Student: The target is large ribosomal subunit protein mL53 from Oppiidae, or possibly one domain of it.

Target sequence: MSIKPKIYSLSTLLSSPTPPWIHVIRDPLKRQLKNELKLVSLKSVKRVDVRFDPFHPNVSSIRQFLTAISEPKIRATNPKCGLKSDIVCKREEPTITVSLESGKRIIFKTSLLSTLEIAENYNQILNRLTQSDRSET

Starting minibinder: SKSFKERAMEVLMDSILDIIRAVNLPNIEGKFNIPEKEPEGWSEEERKERRLLLLLDRLLKELKRLKKEGKLSKKEMKEKIQNTVDEVEDMLDN

The two are predicted to dock like this:
């Protein structure tokens, strides 16, 4: 038997509200991730730079994070924040660079991080840095 | 274990979703940084990876141009995407 699969037919991609591969992410961890991504804010962020090679084996998490912060609700938290994606062809480790208005930069090397881990670390670091600027000791 | 073609087609489809999103959300600065010439010493698979990304870059630019000109319908987007998928599949088979 010879089968030439068309893994993602164009009619399925365009007629379905979700691509077929997105349906495999509906376990309880999807709910936890959705809740954490709702907390993501771009306040005090000057720009976010996402850089990866699509052929790198561990880029699903950086893709999902980029998708999440591209949504209008999160963009509305700071419409002036730059968002740049840079697709490369040279086996680089995937990175997210968050440049704050303060001049500080946070770099996530995402190859060993899940999307949930990226979002949790982002929220923890950003809350600490922005909250400490206002706190008295 | 997945063949190179199977993995490349998965990358293609994931990247097409990224392109559809980038076209629909125009405040995203996206670009491809693909070497203009094939580097010496690259394997045939690496050369095919580069060619696949070049075809995606062409698709993104074409869809963005059509959208800016007000000429991008769902039908036109589907046709442009399908043409790119077919061209990539042909490239991977040769």
């Amino acid at each position: 038997m010879s089968i030439k699969p068309k893994i993602y037919s164009l009619s399925t991609l365009l007629s379905s509200p979700t691509p077929p591969w997105i349906h495999v992410i509906r376990d309880p961890l999807k709910r936890q991730l959705k809740n954490e991504l709702k907390l993501v804010s771009l306040k005090s962020v000057k720009r976010v730079d996402v850089r990866f090679d699509p052929f790198h084996p561990n880029v699903s998490s950086i893709r999902q994070f980029l998708t999440a912060i591209s949504e209008p609700k999160i963009r509305a938290t700071n419409p002036k924040c730059g968002l740049k994606s840079d697709i490369v062809c040279k086996r680089e480790e995937p990175t997210i660079t968050v440049s704050l208005e303060s001049g500080k930069r946070i770099i996530f090397k995402t190859s060993l991080l899940s999307t949930l881990e990226i979002a949790e670390n982002y929220n923890q670091i950003l809350n600490r840095l922005t909250q400490s600027d206002r706190s008295e000791t | 274990s997945k063949s190179f073609k199977e993995r490349a087609m998965e990358v293609l489809m994931d990247s097409i979703l990224d392109i559809i999103r980038a076209v629909n959300l125009p405040n995203i600065e996206g670009k491809f940084n693909i070497p203009e010439k094939e580097p010496e010493g690259w394997s045939e698979e690496e050369r095919k990876e580069r060619r696949l990304l070049l075809l995606l870059d062409r698709l993104l630019k074409e869809l963005k141009r059509l959208k800016k000109e007000g000429k991008l319908s769902k039908k036109e987007m589907k046709e442009k995407i399908q043409n790119t998928v077919d061209e990539v599949e042909d490239m991977l088979d040769n």

All structures and binding changes here come from a model's predictions, not from lab measurements. What does S15I do to the binder in the first trial?

Tutor: It is predicted to strengthen binding. Serine 15, in the binder's first helix, only grazes the target's P54 and R63. Isoleucine packs against the target's P54 and I87, and a greasy side chain probably suits that nonpolar pair better than a small hydroxyl does. Elsewhere, the binder's D14 gains a salt bridge to the target's R63, while its R21 loses a hydrogen bond to the target's T67. The mutation is carried forward, making this the parent sequence.

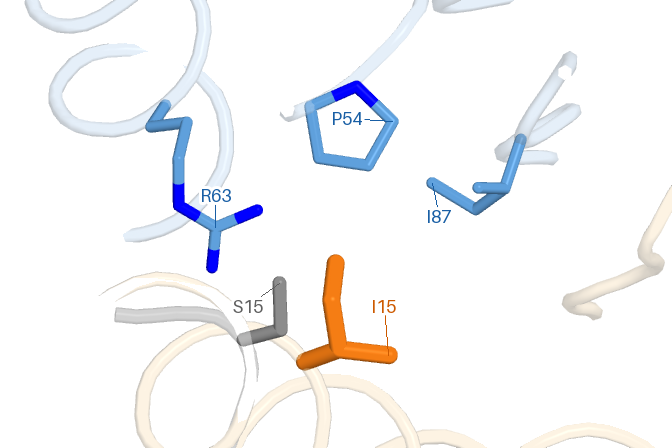
S15I beside the target's P54, R63 and I87, with the old side chain gray, the new one orange and target residues blue. Each close-up shows one of several predicted models, with close polar atoms joined by dashes; some don't hold up in repeat predictions, and the text doesn't count them.

Student: What happens when G30V and L52I are added together?

Tutor: The design is predicted to bind more tightly. In the binder's strand, G30 brushes the target's S85, and valine adds a light touch on the target's I87. Position 52, in the binder's second helix, rests on the target's F55 before and after. Valine generally suits a strand better than glycine, which may help, but the contacts change little and neither mutation can take the credit alone. Both join the parent sequence.

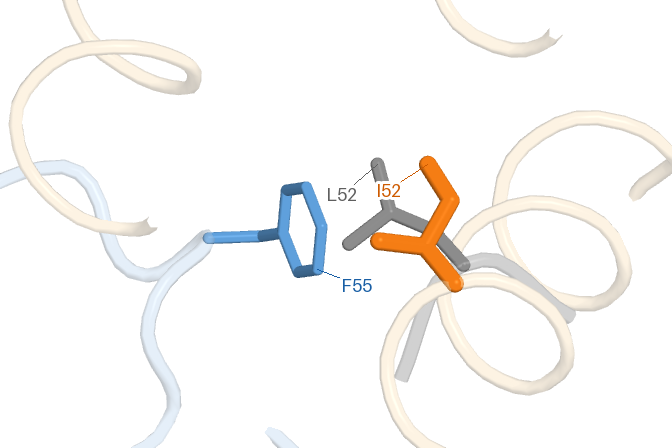
L52I next to the target's F55.

Student: How about A8G with D18Y, both in the first helix?

Tutor: The calculation shows no clear change. Glycine gives up most of A8's contact with the target's F55. Tyrosine trades D18's salt bridge with the target's R63 for a hydrogen bond to that residue's backbone and packing on the target's L66. Losses and gains may cancel, though the pair cannot be separated. The parent sequence stays as it is.

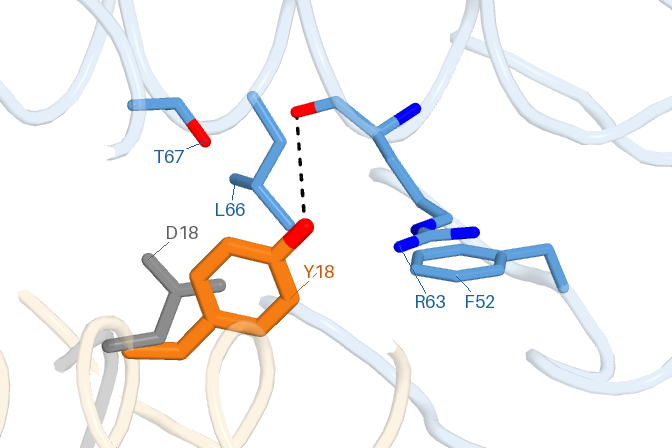
D18Y with the target's F52, R63, L66 and T67.

Student: And E29F, in the binder's strand?

Tutor: Predicted binding is about the same, so it is not kept. Both residues pack on the target's K84 and form backbone hydrogen bonds with its L83 and S85. This is strand-to-strand pairing through the main chain, which likely explains why a ring can replace an acid.

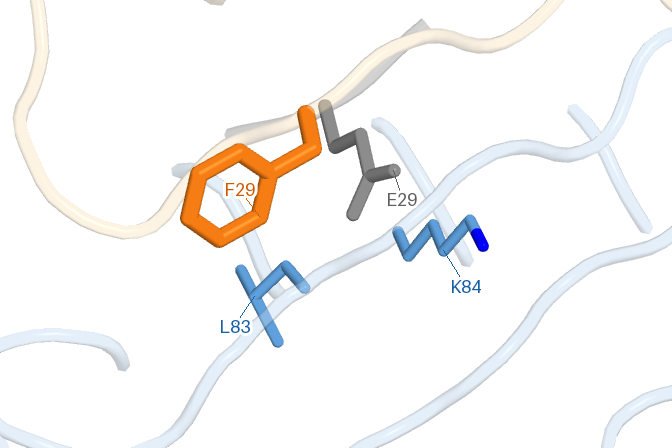
E29F alongside the target's L83 and K84.

Student: What does R21M do?

Tutor: It is neither favored nor disfavored by the calculation. In the parent sequence, R21 in the first helix leans on the target's S70, and methionine does likewise. That contact seems to need no positive charge. Arginine stays.

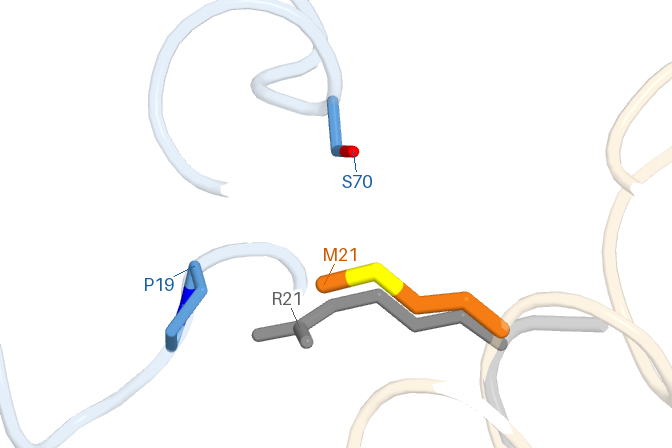
R21M near the target's P19 and S70.

Student: Back in the strand, what about E29W?

Tutor: There is no predicted gain or loss. Tryptophan keeps the backbone bonds to the target's L83 and S85 and the packing on its K84, and also reaches its G82. As with phenylalanine, the bulk appears to be accommodated without reward, and E29 remains.

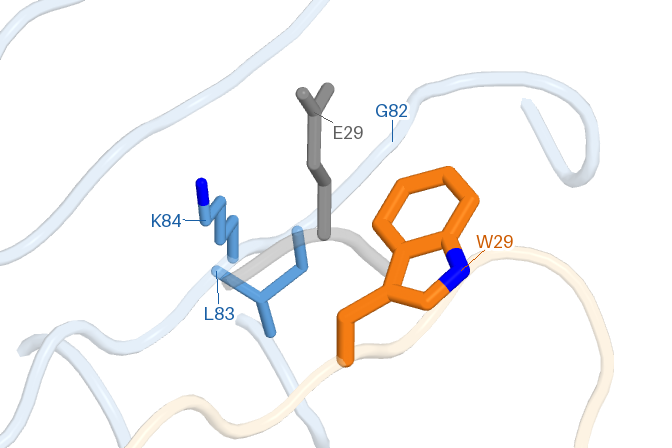
E29W with the target's G82, L83 and K84.

Student: How does the combination of I15V and V30L fare?

Tutor: The model rates it level with the parent sequence. I15 in the parent touches the target's F52 as well as P54 and I87, and the shorter valine loses F52. Leucine at binder position 30 turns glancing contacts with the target's S85 and I87 into real packing. One might offset the other, or both might matter little. Neither is adopted.

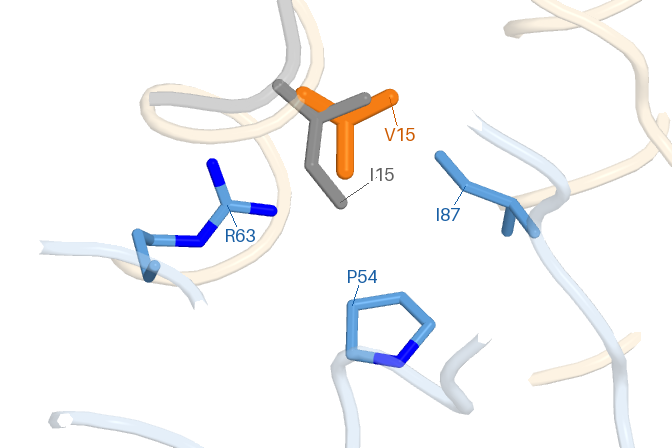
I15V beside the target's P54, R63 and I87.

Student: What about N27I, in the loop leading into the binder's strand?

Tutor: Predicted binding hardly moves. Asparagine hydrogen-bonds to the backbone of the target's P79 and C81. Isoleucine has no polar group to do that and packs on the target's K80 and G82 instead, while the main-chain bond to its L83 survives. Packing may be standing in for the lost bonds. N27 is retained.

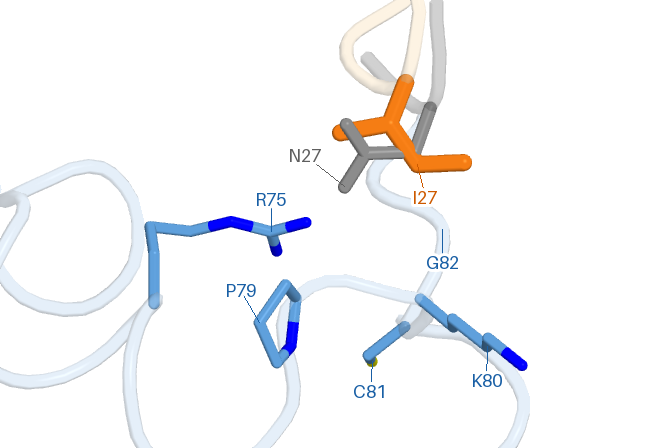
N27I among the target's R75, P79, K80, C81 and G82.

Student: Does D14M, in the first helix, change anything?

Tutor: By the model, the design is about as likely to bind. D14 packs on the target's R63 and forms a salt bridge with it. Methionine loses the charge pairing but keeps the packing, and its backbone hydrogen-bonds to R63. The binder still has D18 nearby, which may make this acid dispensable. The parent sequence is unchanged.

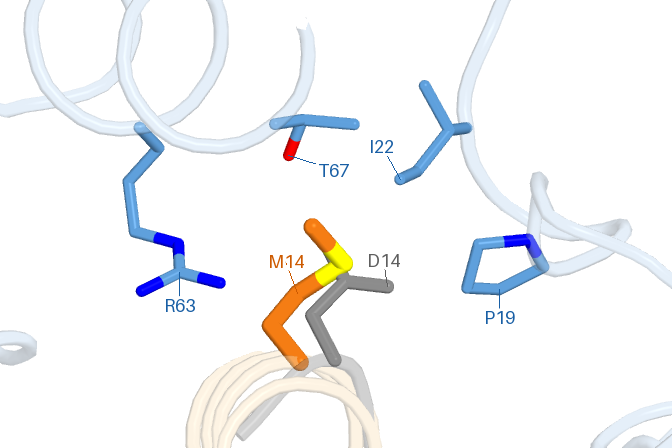
D14M with the target's P19, I22, R63 and T67.

Student: What comes of L12I with R50Y?

Tutor: The pair makes no clear difference to predicted binding and is set aside. L12, in the first helix, packs on the target's F55, whereas isoleucine finds no consistent contact. In the second helix, tyrosine lies against the target's C89 just as R50 does. The binder's I34 also picks up C89, and such small additions may balance the loss.

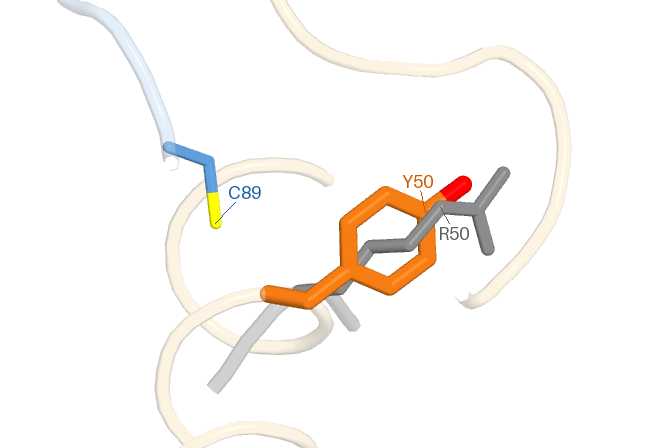
R50Y next to the target's C89.

Student: And E49A with R50M, both in the second helix?

Tutor: The prediction is essentially unchanged. Alanine still touches the target's F55 but cannot make E49's salt bridge to its R91, and methionine takes over R50's packing on its C89. The bridge looks dispensable, although the binder also shifts on the target, which blurs the comparison. Neither mutation goes forward.

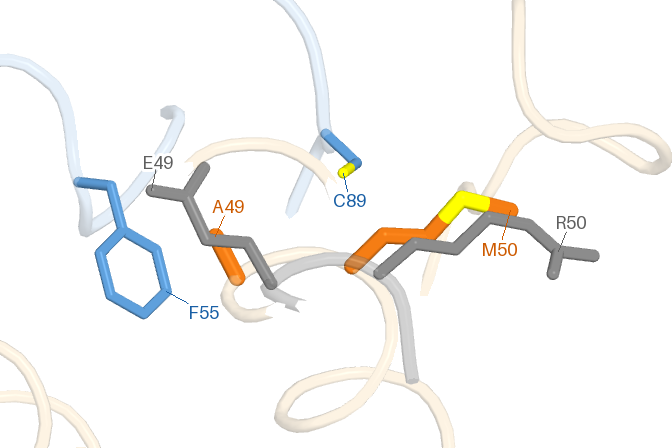
E49A and R50M with the target's F55 and C89.

Student: What does L53F do in the same helix?

Tutor: It comes out even in the calculation. Leucine already packs against the target's P54, F55, I87 and C89, and phenylalanine meets the same residues, while the binder's I52 loses its contact with F55. This nonpolar patch seems to accept either side chain, with no net benefit from the ring. Leucine stays.

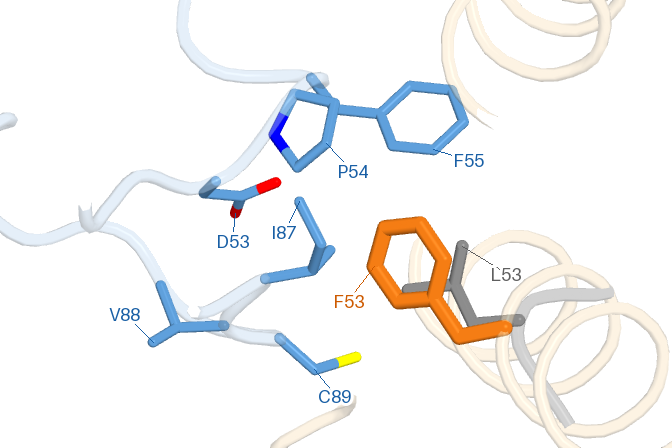
L53F against the target's D53, P54, F55, I87, V88 and C89.

Student: How about K31Q, in the strand?

Tutor: It is predicted to bind about as tightly as the parent sequence. The binder's K31 sits close to the target's K84, putting like charges together. Glutamine replaces that with a hydrogen bond and keeps the backbone pairing with the target's S85 and I87. That sounds helpful, and the contacts don't explain the flat result; perhaps water screens the lysines. K31 remains.

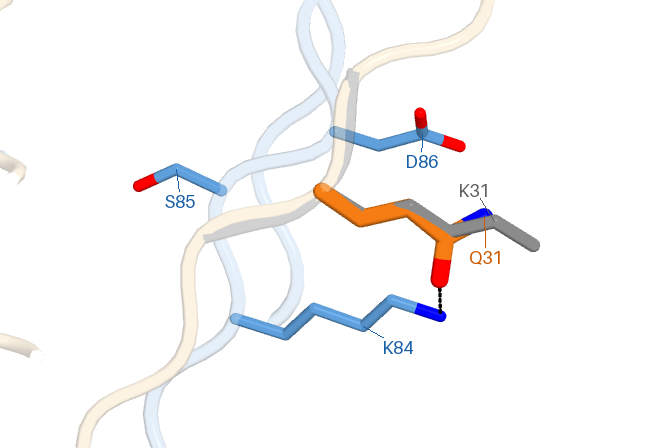
K31Q beside the target's K84, S85 and D86.

Student: What does I15V do on its own?

Tutor: Predicted binding holds steady. Valine again loses the target's F52 but still packs on its P54 and I87. So valine needs no help from V30L, and the advantage over serine probably lies in covering P54 and I87 with a nonpolar group. The parent sequence keeps isoleucine.

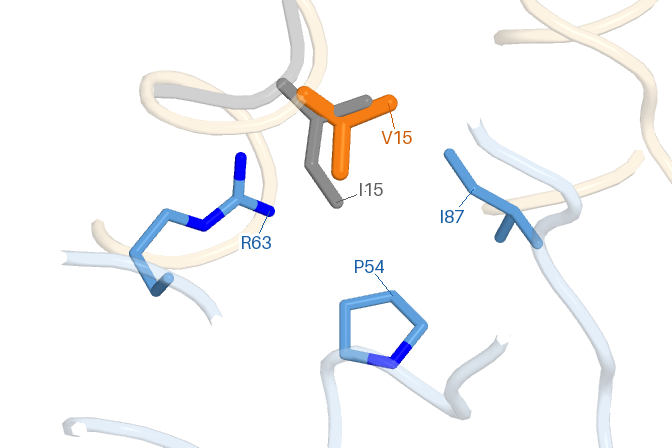
I15V alone, with the target's P54, R63 and I87.

Student: And R21K together with N33Q?

Tutor: The calculation has no clear preference. Lysine rests on the target's S70, as arginine and methionine do. In the binder's strand, glutamine keeps N33's hydrogen bond to the target's D86 and backbone pairing with its I87, and adds a hydrogen bond to its R51. Such a bond competes with water, which may limit its worth. Neither mutation is kept.

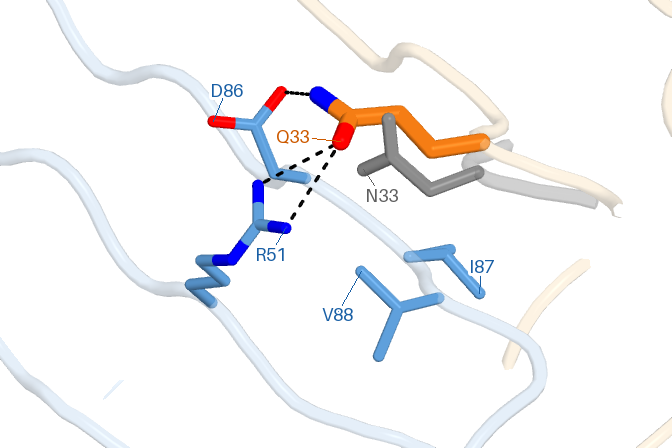
N33Q with the target's R51, D86, I87 and V88.

Student: What about I28L with I52E?

Tutor: Neither a gain nor a loss is predicted. At the start of the binder's strand, leucine keeps I28's packing on the target's L83 and also reaches its L66. Glutamate at binder position 52 still lies against the target's F55, presumably through its carbon stem. That hints that isoleucine is not essential there, but the binder shifts and I28L could be compensating. The parent sequence stands.

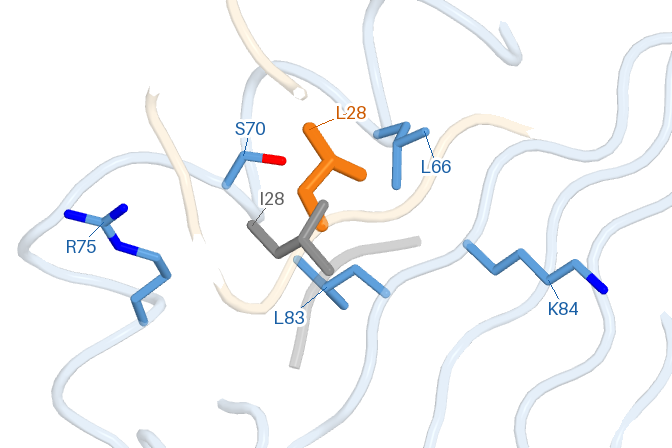
I28L near the target's L66, S70, R75, L83 and K84.

Student: Which design is best overall?

Tutor: The one from the second trial, carrying S15I, G30V and L52I. It is predicted to bind far more tightly than the starting design, and the model is confident in its interface.

Final sequence: SKSFKERAMEVLMDIILDIIRAVNLPNIEVKFNIPEKEPEGWSEEERKERRILLLLDRLLKELKRLKKEGKLSKKEMKEKIQNTVDEVEDMLDN

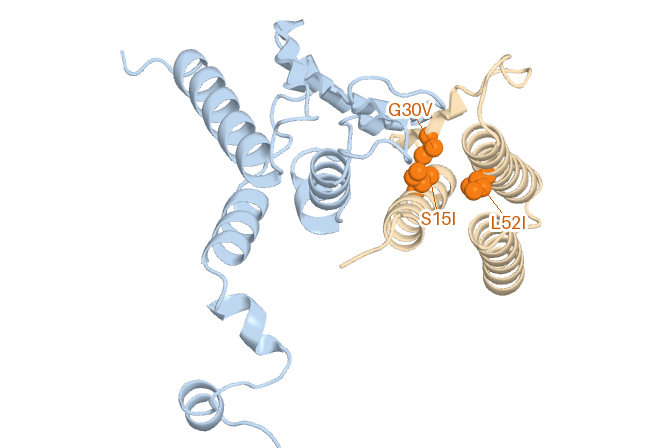
The whole final complex, with the target pale blue, the binder pale orange and side chains that differ from the start as orange spheres.

Student: So what does this target want from a binder?

Tutor: The predictions favor nonpolar cover for the target's P54, F55, I87 and C89. Binder position 15 is the clearest case, where isoleucine or valine serves. Leucine or phenylalanine suits binder position 53, with A8, V11, L12 and I52 packing around the same patch.

The modelled interface also pairs binder residues 27 to 33 with the target's strand from L83 to I87. Those bonds use the backbone, and the side chains at 27, 29, 31 and 33 tolerate the replacements tried. Valine at binder position 30 and isoleucine at 52 are favored as a pair. The binder's D14 and D18 meet the target's R63, and its E49 meets the target's R91. Each salt bridge can go in some variant without a predicted loss, but no trial removes both acids facing R63.

No trial is clearly disfavored, so the warnings are modest. The predictions argue against serine at binder position 15, and against returning to glycine at 30 together with leucine at 52. They also give no reason to add aromatic bulk at 29 or 53, or to chase extra hydrogen bonds at 31 and 33.